Redesigning a nanobody against ribosomal protein bS6

The starting design is a nanobody that sits across the strands and neighboring loops of small ribosomal subunit protein bS6 from Spirochaetota. All structures and binding outcomes here are computed, and none has been checked by experiment.

Target sequence: MRTYEFVSIFNTKEDNYAVGLKAVKELLQKHGVEISSEEDMSDRQLAYPVKKEERGHYHLFVIKAAPESLVKIDEDLKLTPSVLKYLFVKQEK

Starting nanobody: QLQLVESGGGLVQAGGSMRLSCAASRNIIDFYVGWHRQAPGKQRELVAKILGTATRYADSVKGRFTISRDNTKNTVYLQMNSLKVEDTAVYYCAALDVLEPEEYWGQGTQVTVSS

Here is the predicted structure of the unmutated complex.
């Protein structure tokens, strides 16, 4: 098990943040990921458009996961419509 | 391309304060920016990082160091208070583009804390 910082950026239109956040948490639980903390970082303008969206809703998780679980979560995240972008950053010692 | 330039390092007495600056060559609003340090013979370690308003600190500096940013100047700061000899290291600014993942590093600035 390792600790990761997991940044997710959601589509800001309609209820995509709420729907996307729920879907992401279900994905994490499905793969045995422990959520240590999370922070709603609010809707904000992107430095450049992502999937034709000018704005994104940022959410930061701190998670504990097996590295092999991240491969499967990555595959599921690519199929999650409300997620514009995401990034896993291994937490340094 | 992003260029990072650290400044503010030098010699300071234990118990003293110092502020490091990391000037970026362009807008870093969507960057995960951090300070790392490397003491002689040791591995590089995270000191502090900031994304938007979210901050994170190494346990060894929590309560003594503060990371902040000024987006109008494309600059990230590390305010270091209550400095200890153990804080002596080369301090590096690093930035990670969240939208198009790529990592950028400065050349480092030496901080020396004398007893």
């Amino acid at each position: 098990m390792r600790t990761y910082e997991f940044v997710s950026i959601f589509n800001t239109k309609e209820d995509n943040y709420a729907v996307g956040l729920k879907a992401v948490k279900e994905l994490l639980q499905k793969h045995g990921v422990e959520i240590s903390s999370e922070e709603d970082m609010s809707d904000r303008q992107l430095a450049y458009p992502v999937k034709k969206e000018e704005r994104g809703h940022y959410h930061l998780f701190v998670i504990k996961a097996a590295p092999e679980s991240l491969v499967k979560i990555d595959e599921d995240l690519k199929l999650t419509p409300s997620v514009l972008k995401y990034l896993f950053v291994k937490q340094e010692k | 391309q992003l260029q990072l330039v650290e400044s503010g390092g030098g010699l300071v007495q234990a118990g003293g304060s110092m502020r490091l600056s990391c000037a970026a060559s362009r807008n870093i609003i969507d960057f995960y920016v951090g300070w790392h340090r490397q003491a002689p013979g040791k591995q590089r370690e995270l000191v502090a990082k900031i994304l938007g308003t979210a901050t994170r600190y190494a346990d060894s500096v929590k309560g003594r160091f503060t990371i902040s940013r000024d987006n109008t100047k494309n600059t990230v700061y590390l305010q270091m208070n209550s400095l200890k000899v153990e804080d002596t290291a080369v301090y590096y600014c690093a930035a990670l583009d969240v939208l198009e993942p790529e990592e950028y590093w400065g050349q480092g600035t030496q901080v020396t804390v004398s007893s």

Numbering runs sequentially along each chain, not by an antibody scheme. In the binder's CDR1, D30 hydrogen bonds to target Y58 and the backbone of A47, and Y32 to target E5. In CDR2, K49 and R56 form salt bridges with that same glutamate, while L51 and A54 lie against target M41. CDR3 covers target V7, L46, Y48 and L87, and the framework reaches target E92. Each candidate is made from the best design so far, called the parent.

The first candidate changes D to M at position 30 and L to D at position 99. It is less likely to bind, by the model, and has no reliable pose. Methionine cannot replace aspartate's hydrogen bonds, and CDR3 loses a leucine that rested on target L46 and Y48, so either substitution could be responsible.

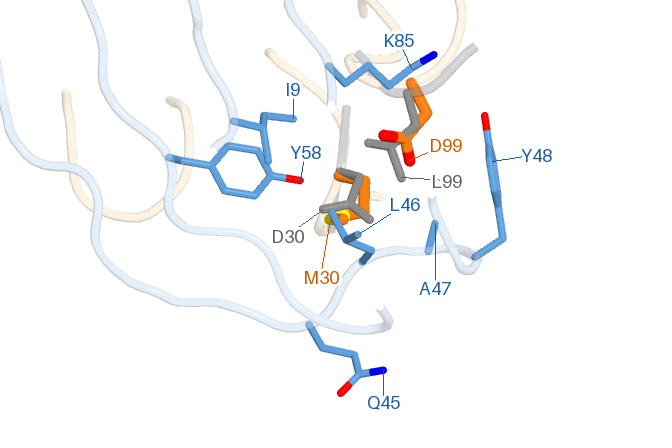
D to M at 30 and L to D at 99 near target A47, Y48 and Y58, with old side chains gray, new ones orange and target residues blue. In every panel, a dashed line is a polar contact in that particular model; the text counts only contacts that most of the models share.

Changing D to R at position 30 and K to T at position 49 is predicted to impair binding severely. The placement is uncertain, but arginine reverses the charge beside target Y58, and threonine cannot keep lysine's salt bridge to target E5.

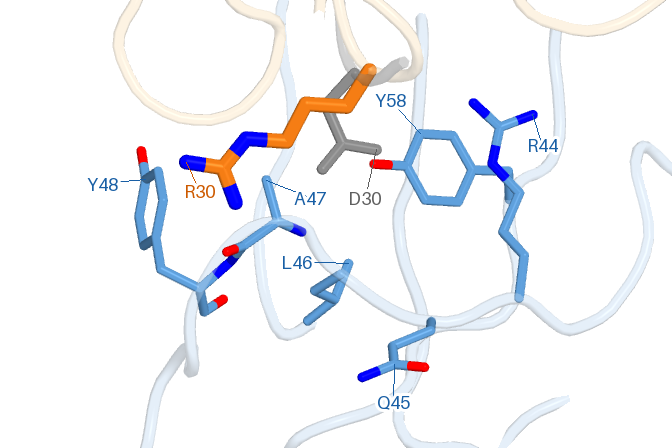
D to R at 30, overlaid on the parent's pose, near target R44, A47 and Y58.

Next come D to E at position 30 and D to V at position 97, which are expected to reduce affinity. Glutamate keeps the charge but may be too long for the original hydrogen bonds. Binder D97, in CDR3, only grazes target Y48, and without a dependable pose its part is unclear.

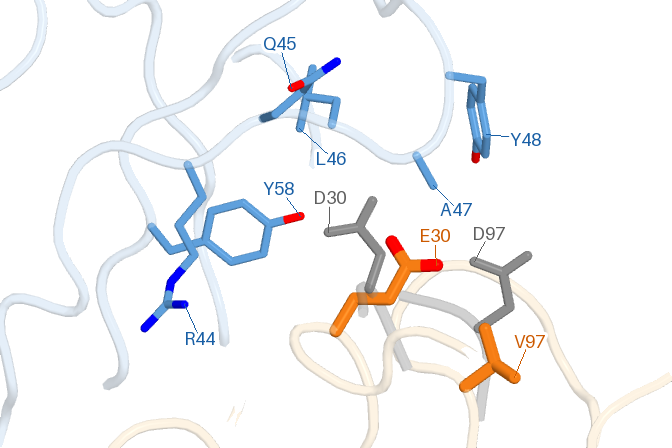
D to E at 30 and D to V at 97 near target A47, Y48 and Y58.

With Y to W at position 32 and P to E at position 101, the candidate is more likely to bind, by the model. Tryptophan gives up tyrosine's contacts with target E5 and meets target L60, suggesting that the larger ring suits this nonpolar patch. In CDR3, E101 lies on target L87 as proline did, and neighboring E100 gains a hydrogen bond to target Y48. Either substitution could matter, and both pass into the new parent.

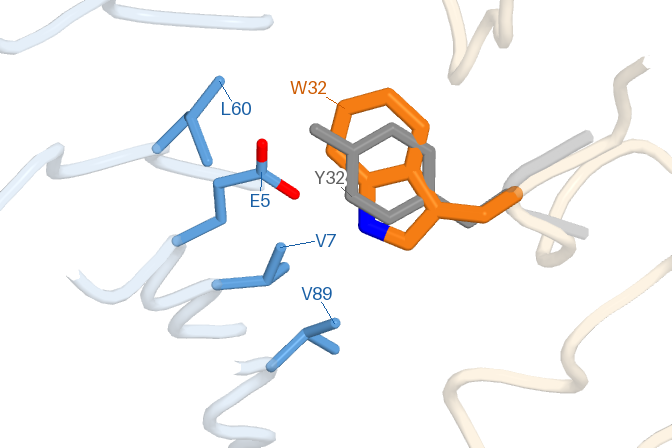
Y to W at 32 among target E5, V7, L60 and V89.

Substituting D to S at position 30 and T to S at position 53 gives a far inferior candidate by the score, with no settled pose. Serine may be too short to reach both target A47 and Y58. In CDR2, losing threonine's methyl group might loosen the hydrogen bond to target E39.

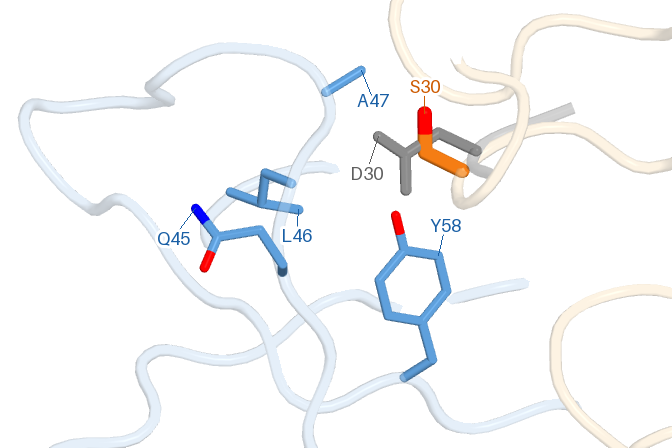
D to S at 30 beside target A47 and Y58.

The pairing of D to L at position 30 with W to N at position 32 is expected to reduce affinity sharply. New contacts cannot be trusted, but CDR1 presumably loses both its hydrogen bonds to target A47 and Y58 and its ring against target L60.

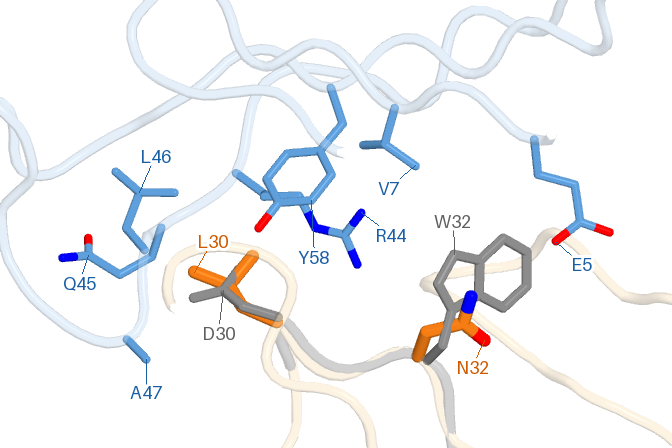
D to L at 30 and W to N at 32, overlaid on the parent's pose, near target E5, V7, A47 and Y58.

Another candidate carries L to I at position 51 and L to Q at position 96. By the model it is much less likely to bind, and its position is unresolved. Isoleucine's branching may fit poorly where leucine touched target V7, M41 and Y58, while glutamine brings a polar amide to CDR3's contact with target L87.

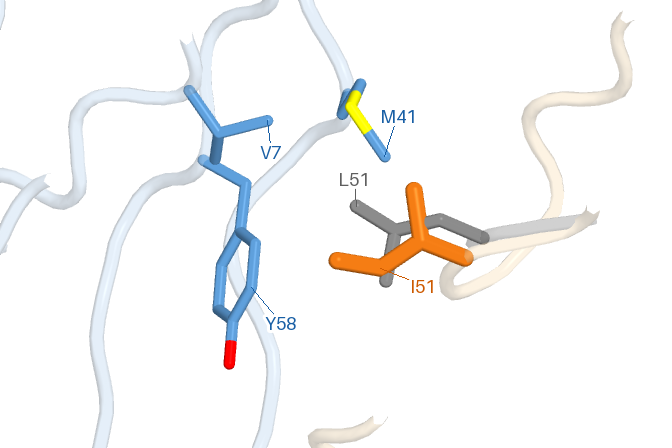
L to I at 51 near target V7, M41 and Y58.

Together, G to P at position 52 and L to D at position 99 are predicted to impair binding greatly, leaving no credible pose. Proline may distort CDR2 where glycine skims target M41 and R44. Aspartate is costly to bury, and probably cannot replace leucine against target Y48, V50 and K85.

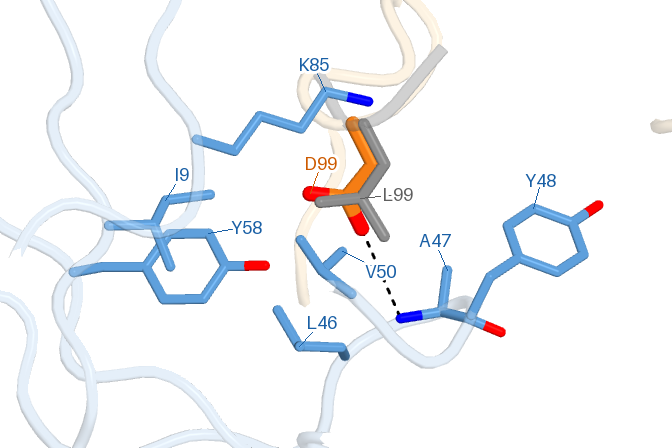
L to D at 99 near target Y48, V50 and K85.

Combining D to Y at position 30 with L to D at position 99 is also far inferior by the score. No firm placement emerges. A bulky ring may disrupt the hydrogen bonds to target A47 and Y58, and the leucine covering target Y48 is again missing.

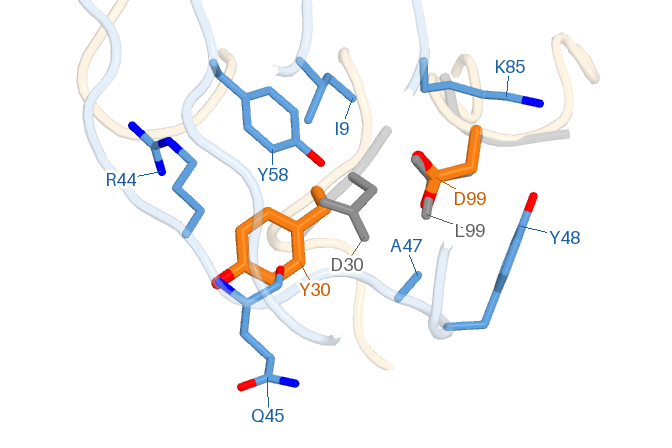
D to Y at 30 and L to D at 99 near target A47, Y48, Y58 and K85.

When D to S at position 30 accompanies A to V at position 54, expected affinity falls steeply. Serine may weaken the links to target A47 and Y58, and valine may sit awkwardly where alanine met target M41, though the pose is too uncertain to tell.

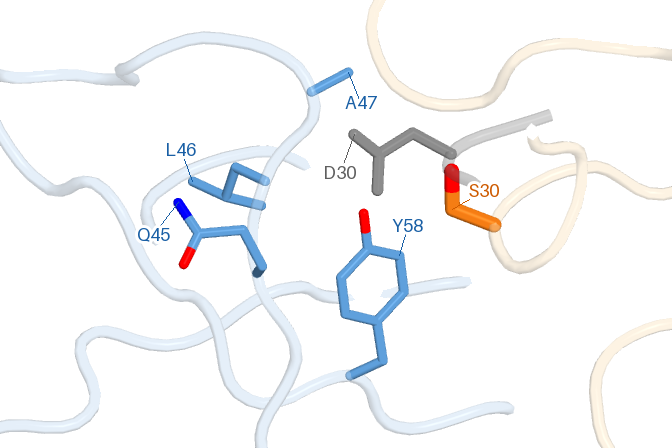
D to S at 30 near target Q45, L46, A47 and Y58.

The next substitutions, G to L at position 52 and E to R at position 100, are predicted to improve binding. Where glycine made little contact, leucine nestles against target M41, R44 and Y58, plausibly filling unused space. Arginine stays against target Y48 without glutamate's hydrogen bond. Binder E101 gains a salt bridge to target K85 and binder W32 reaches target E5, although binder A54 eases off M41. Both substitutions are carried forward, their contributions unseparated.

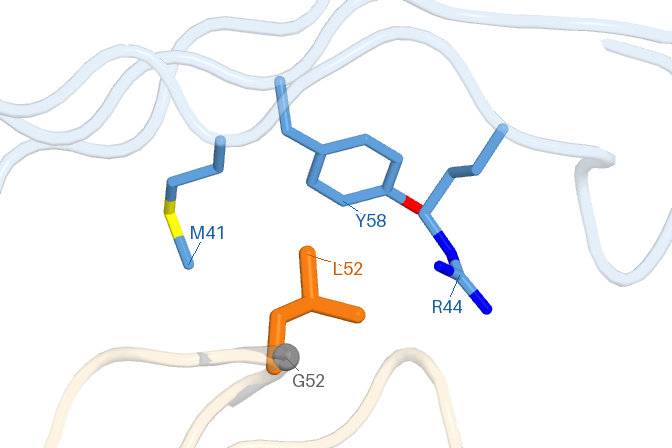
G to L at 52 beside target M41, R44 and Y58.

From this parent, L to A at position 52 and V to W at position 98 make binding much less likely, by the model. The pose is unreliable, but alanine probably surrenders the new packing, and tryptophan may overcrowd the spot where CDR3's valine meets target V7 and L87.

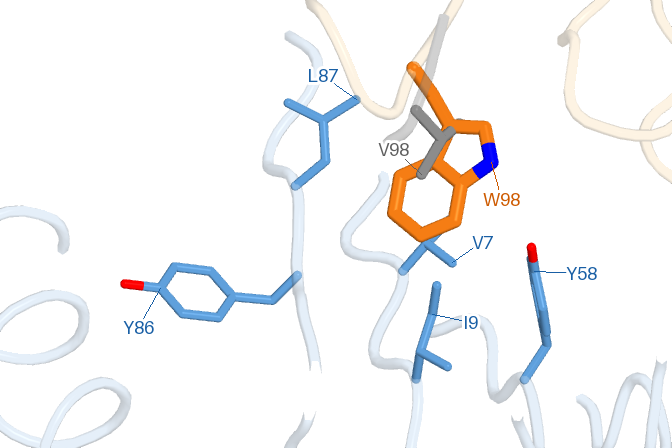
V to W at 98 near target V7, I9 and L87.

A candidate with D to S at position 30 and W to M at position 32 is inferior by the score. Serine loses both of aspartate's hydrogen bonds and only brushes target Y58. Methionine still touches target E5 but no longer L60. Binder R56 also loses its salt bridge to E5, and binder L46 its hold on target E92, suggesting that the disturbance spreads beyond CDR1.

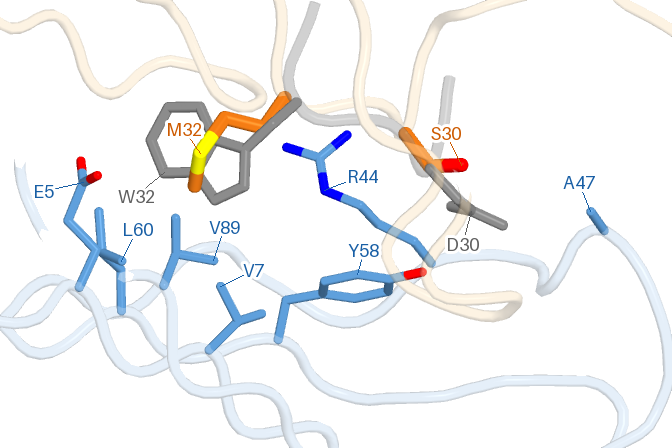
D to S at 30 and W to M at 32 near target E5, A47, Y58 and L60.

Introducing L to R at position 52 and L to Q at position 96 is expected to reduce affinity greatly, and yields no trustworthy pose. Arginine would put a positive charge near target R44, and glutamine again seems a poor partner for nonpolar target L87.

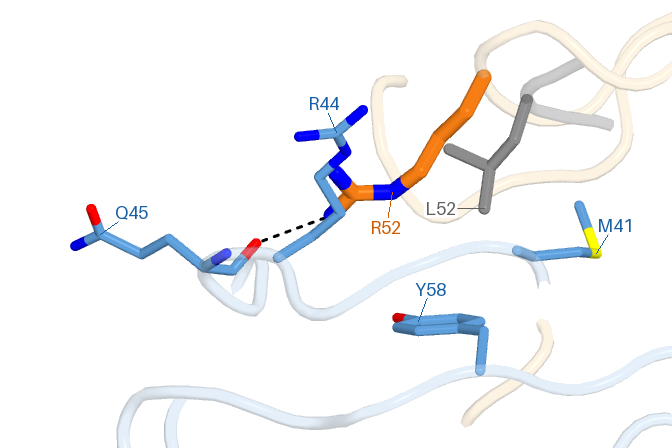
L to R at 52 near target M41, R44 and Y58.

Changing F to S at position 31 and A to Y at position 54 is expected to enhance affinity. Position 31, in CDR1, has no persistent target contact before or after. At 54, where alanine hardly reached the surface, tyrosine lies across target E5, L60 and V62 and hydrogen bonds to E5. Binder K49 and R56 gain salt bridges to target E92, while binder L46 loses its backbone hydrogen bond there. Tyrosine is the more visible explanation, but an indirect effect of serine remains possible. Both join the parent.

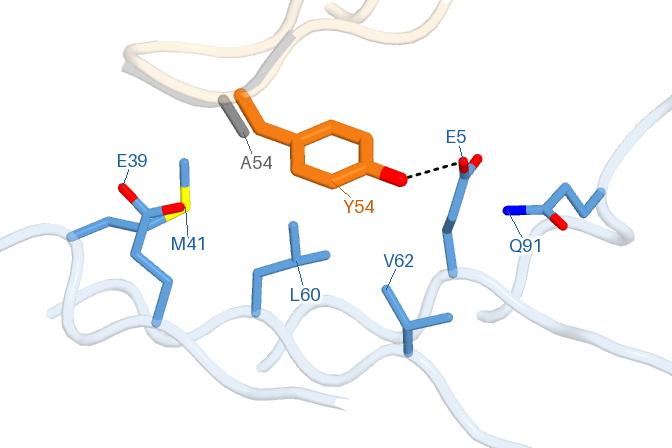
A to Y at 54 among target E5, L60 and V62.

With W to I at position 32 and Y to V at position 54, predicted binding is severely impaired. Isoleucine merely skims target V7 and V89, where tryptophan covered E5, V7 and L60. Valine touches target E39 and M41, leaving tyrosine's partners behind. Binder K49 loses its salt bridge to target E92, and binder T53 its hydrogen bond to E39. These smaller side chains apparently lack the rings' reach.

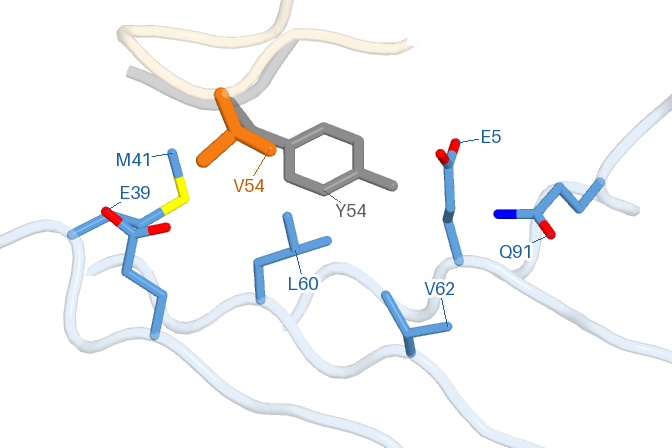
Y to V at 54 near target E5, E39, M41, L60 and V62.

The best design therefore carries S31, W32, L52, Y54, R100 and E101. It is far superior to the start by the score, and its interface is predicted with confidence.

Final nanobody: QLQLVESGGGLVQAGGSMRLSCAASRNIIDSWVGWHRQAPGKQRELVAKILLTYTRYADSVKGRFTISRDNTKNTVYLQMNSLKVEDTAVYYCAALDVLREEEYWGQGTQVTVSS

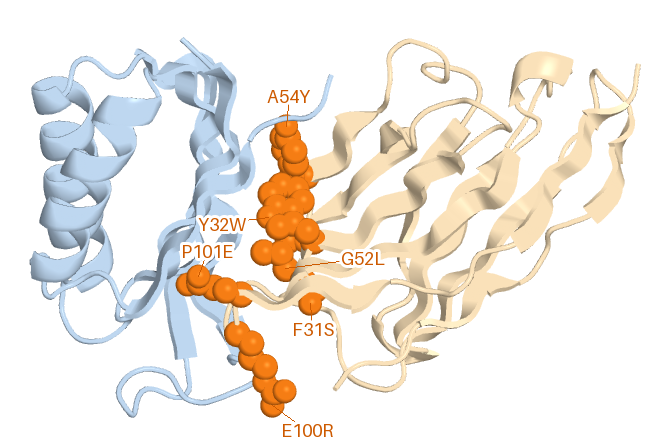
The final complex, with the target pale blue, the binder pale orange and side chains that differ from the start as orange spheres.

For this target, the predictions favor aromatic rings at binder positions 32 and 54 over target E5 and L60, and leucine at 52 against target M41, R44 and Y58. They favor keeping nonpolar L96, V98 and L99 in CDR3, facing target L87 and Y48. Around this packing, binder K49 and R56 pair with target E5 and E92, binder E101 with target K85, and binder D30 and T53 hydrogen bond to target Y58 and E39, respectively.

Because substitutions came in pairs, single-position lessons remain inferences. Still, every candidate replacing binder D30 falls behind its parent, and the predictions also discourage smaller side chains at 32, polar or charged replacements for the leucines at 52, 96 and 99, and a bulky ring at 98.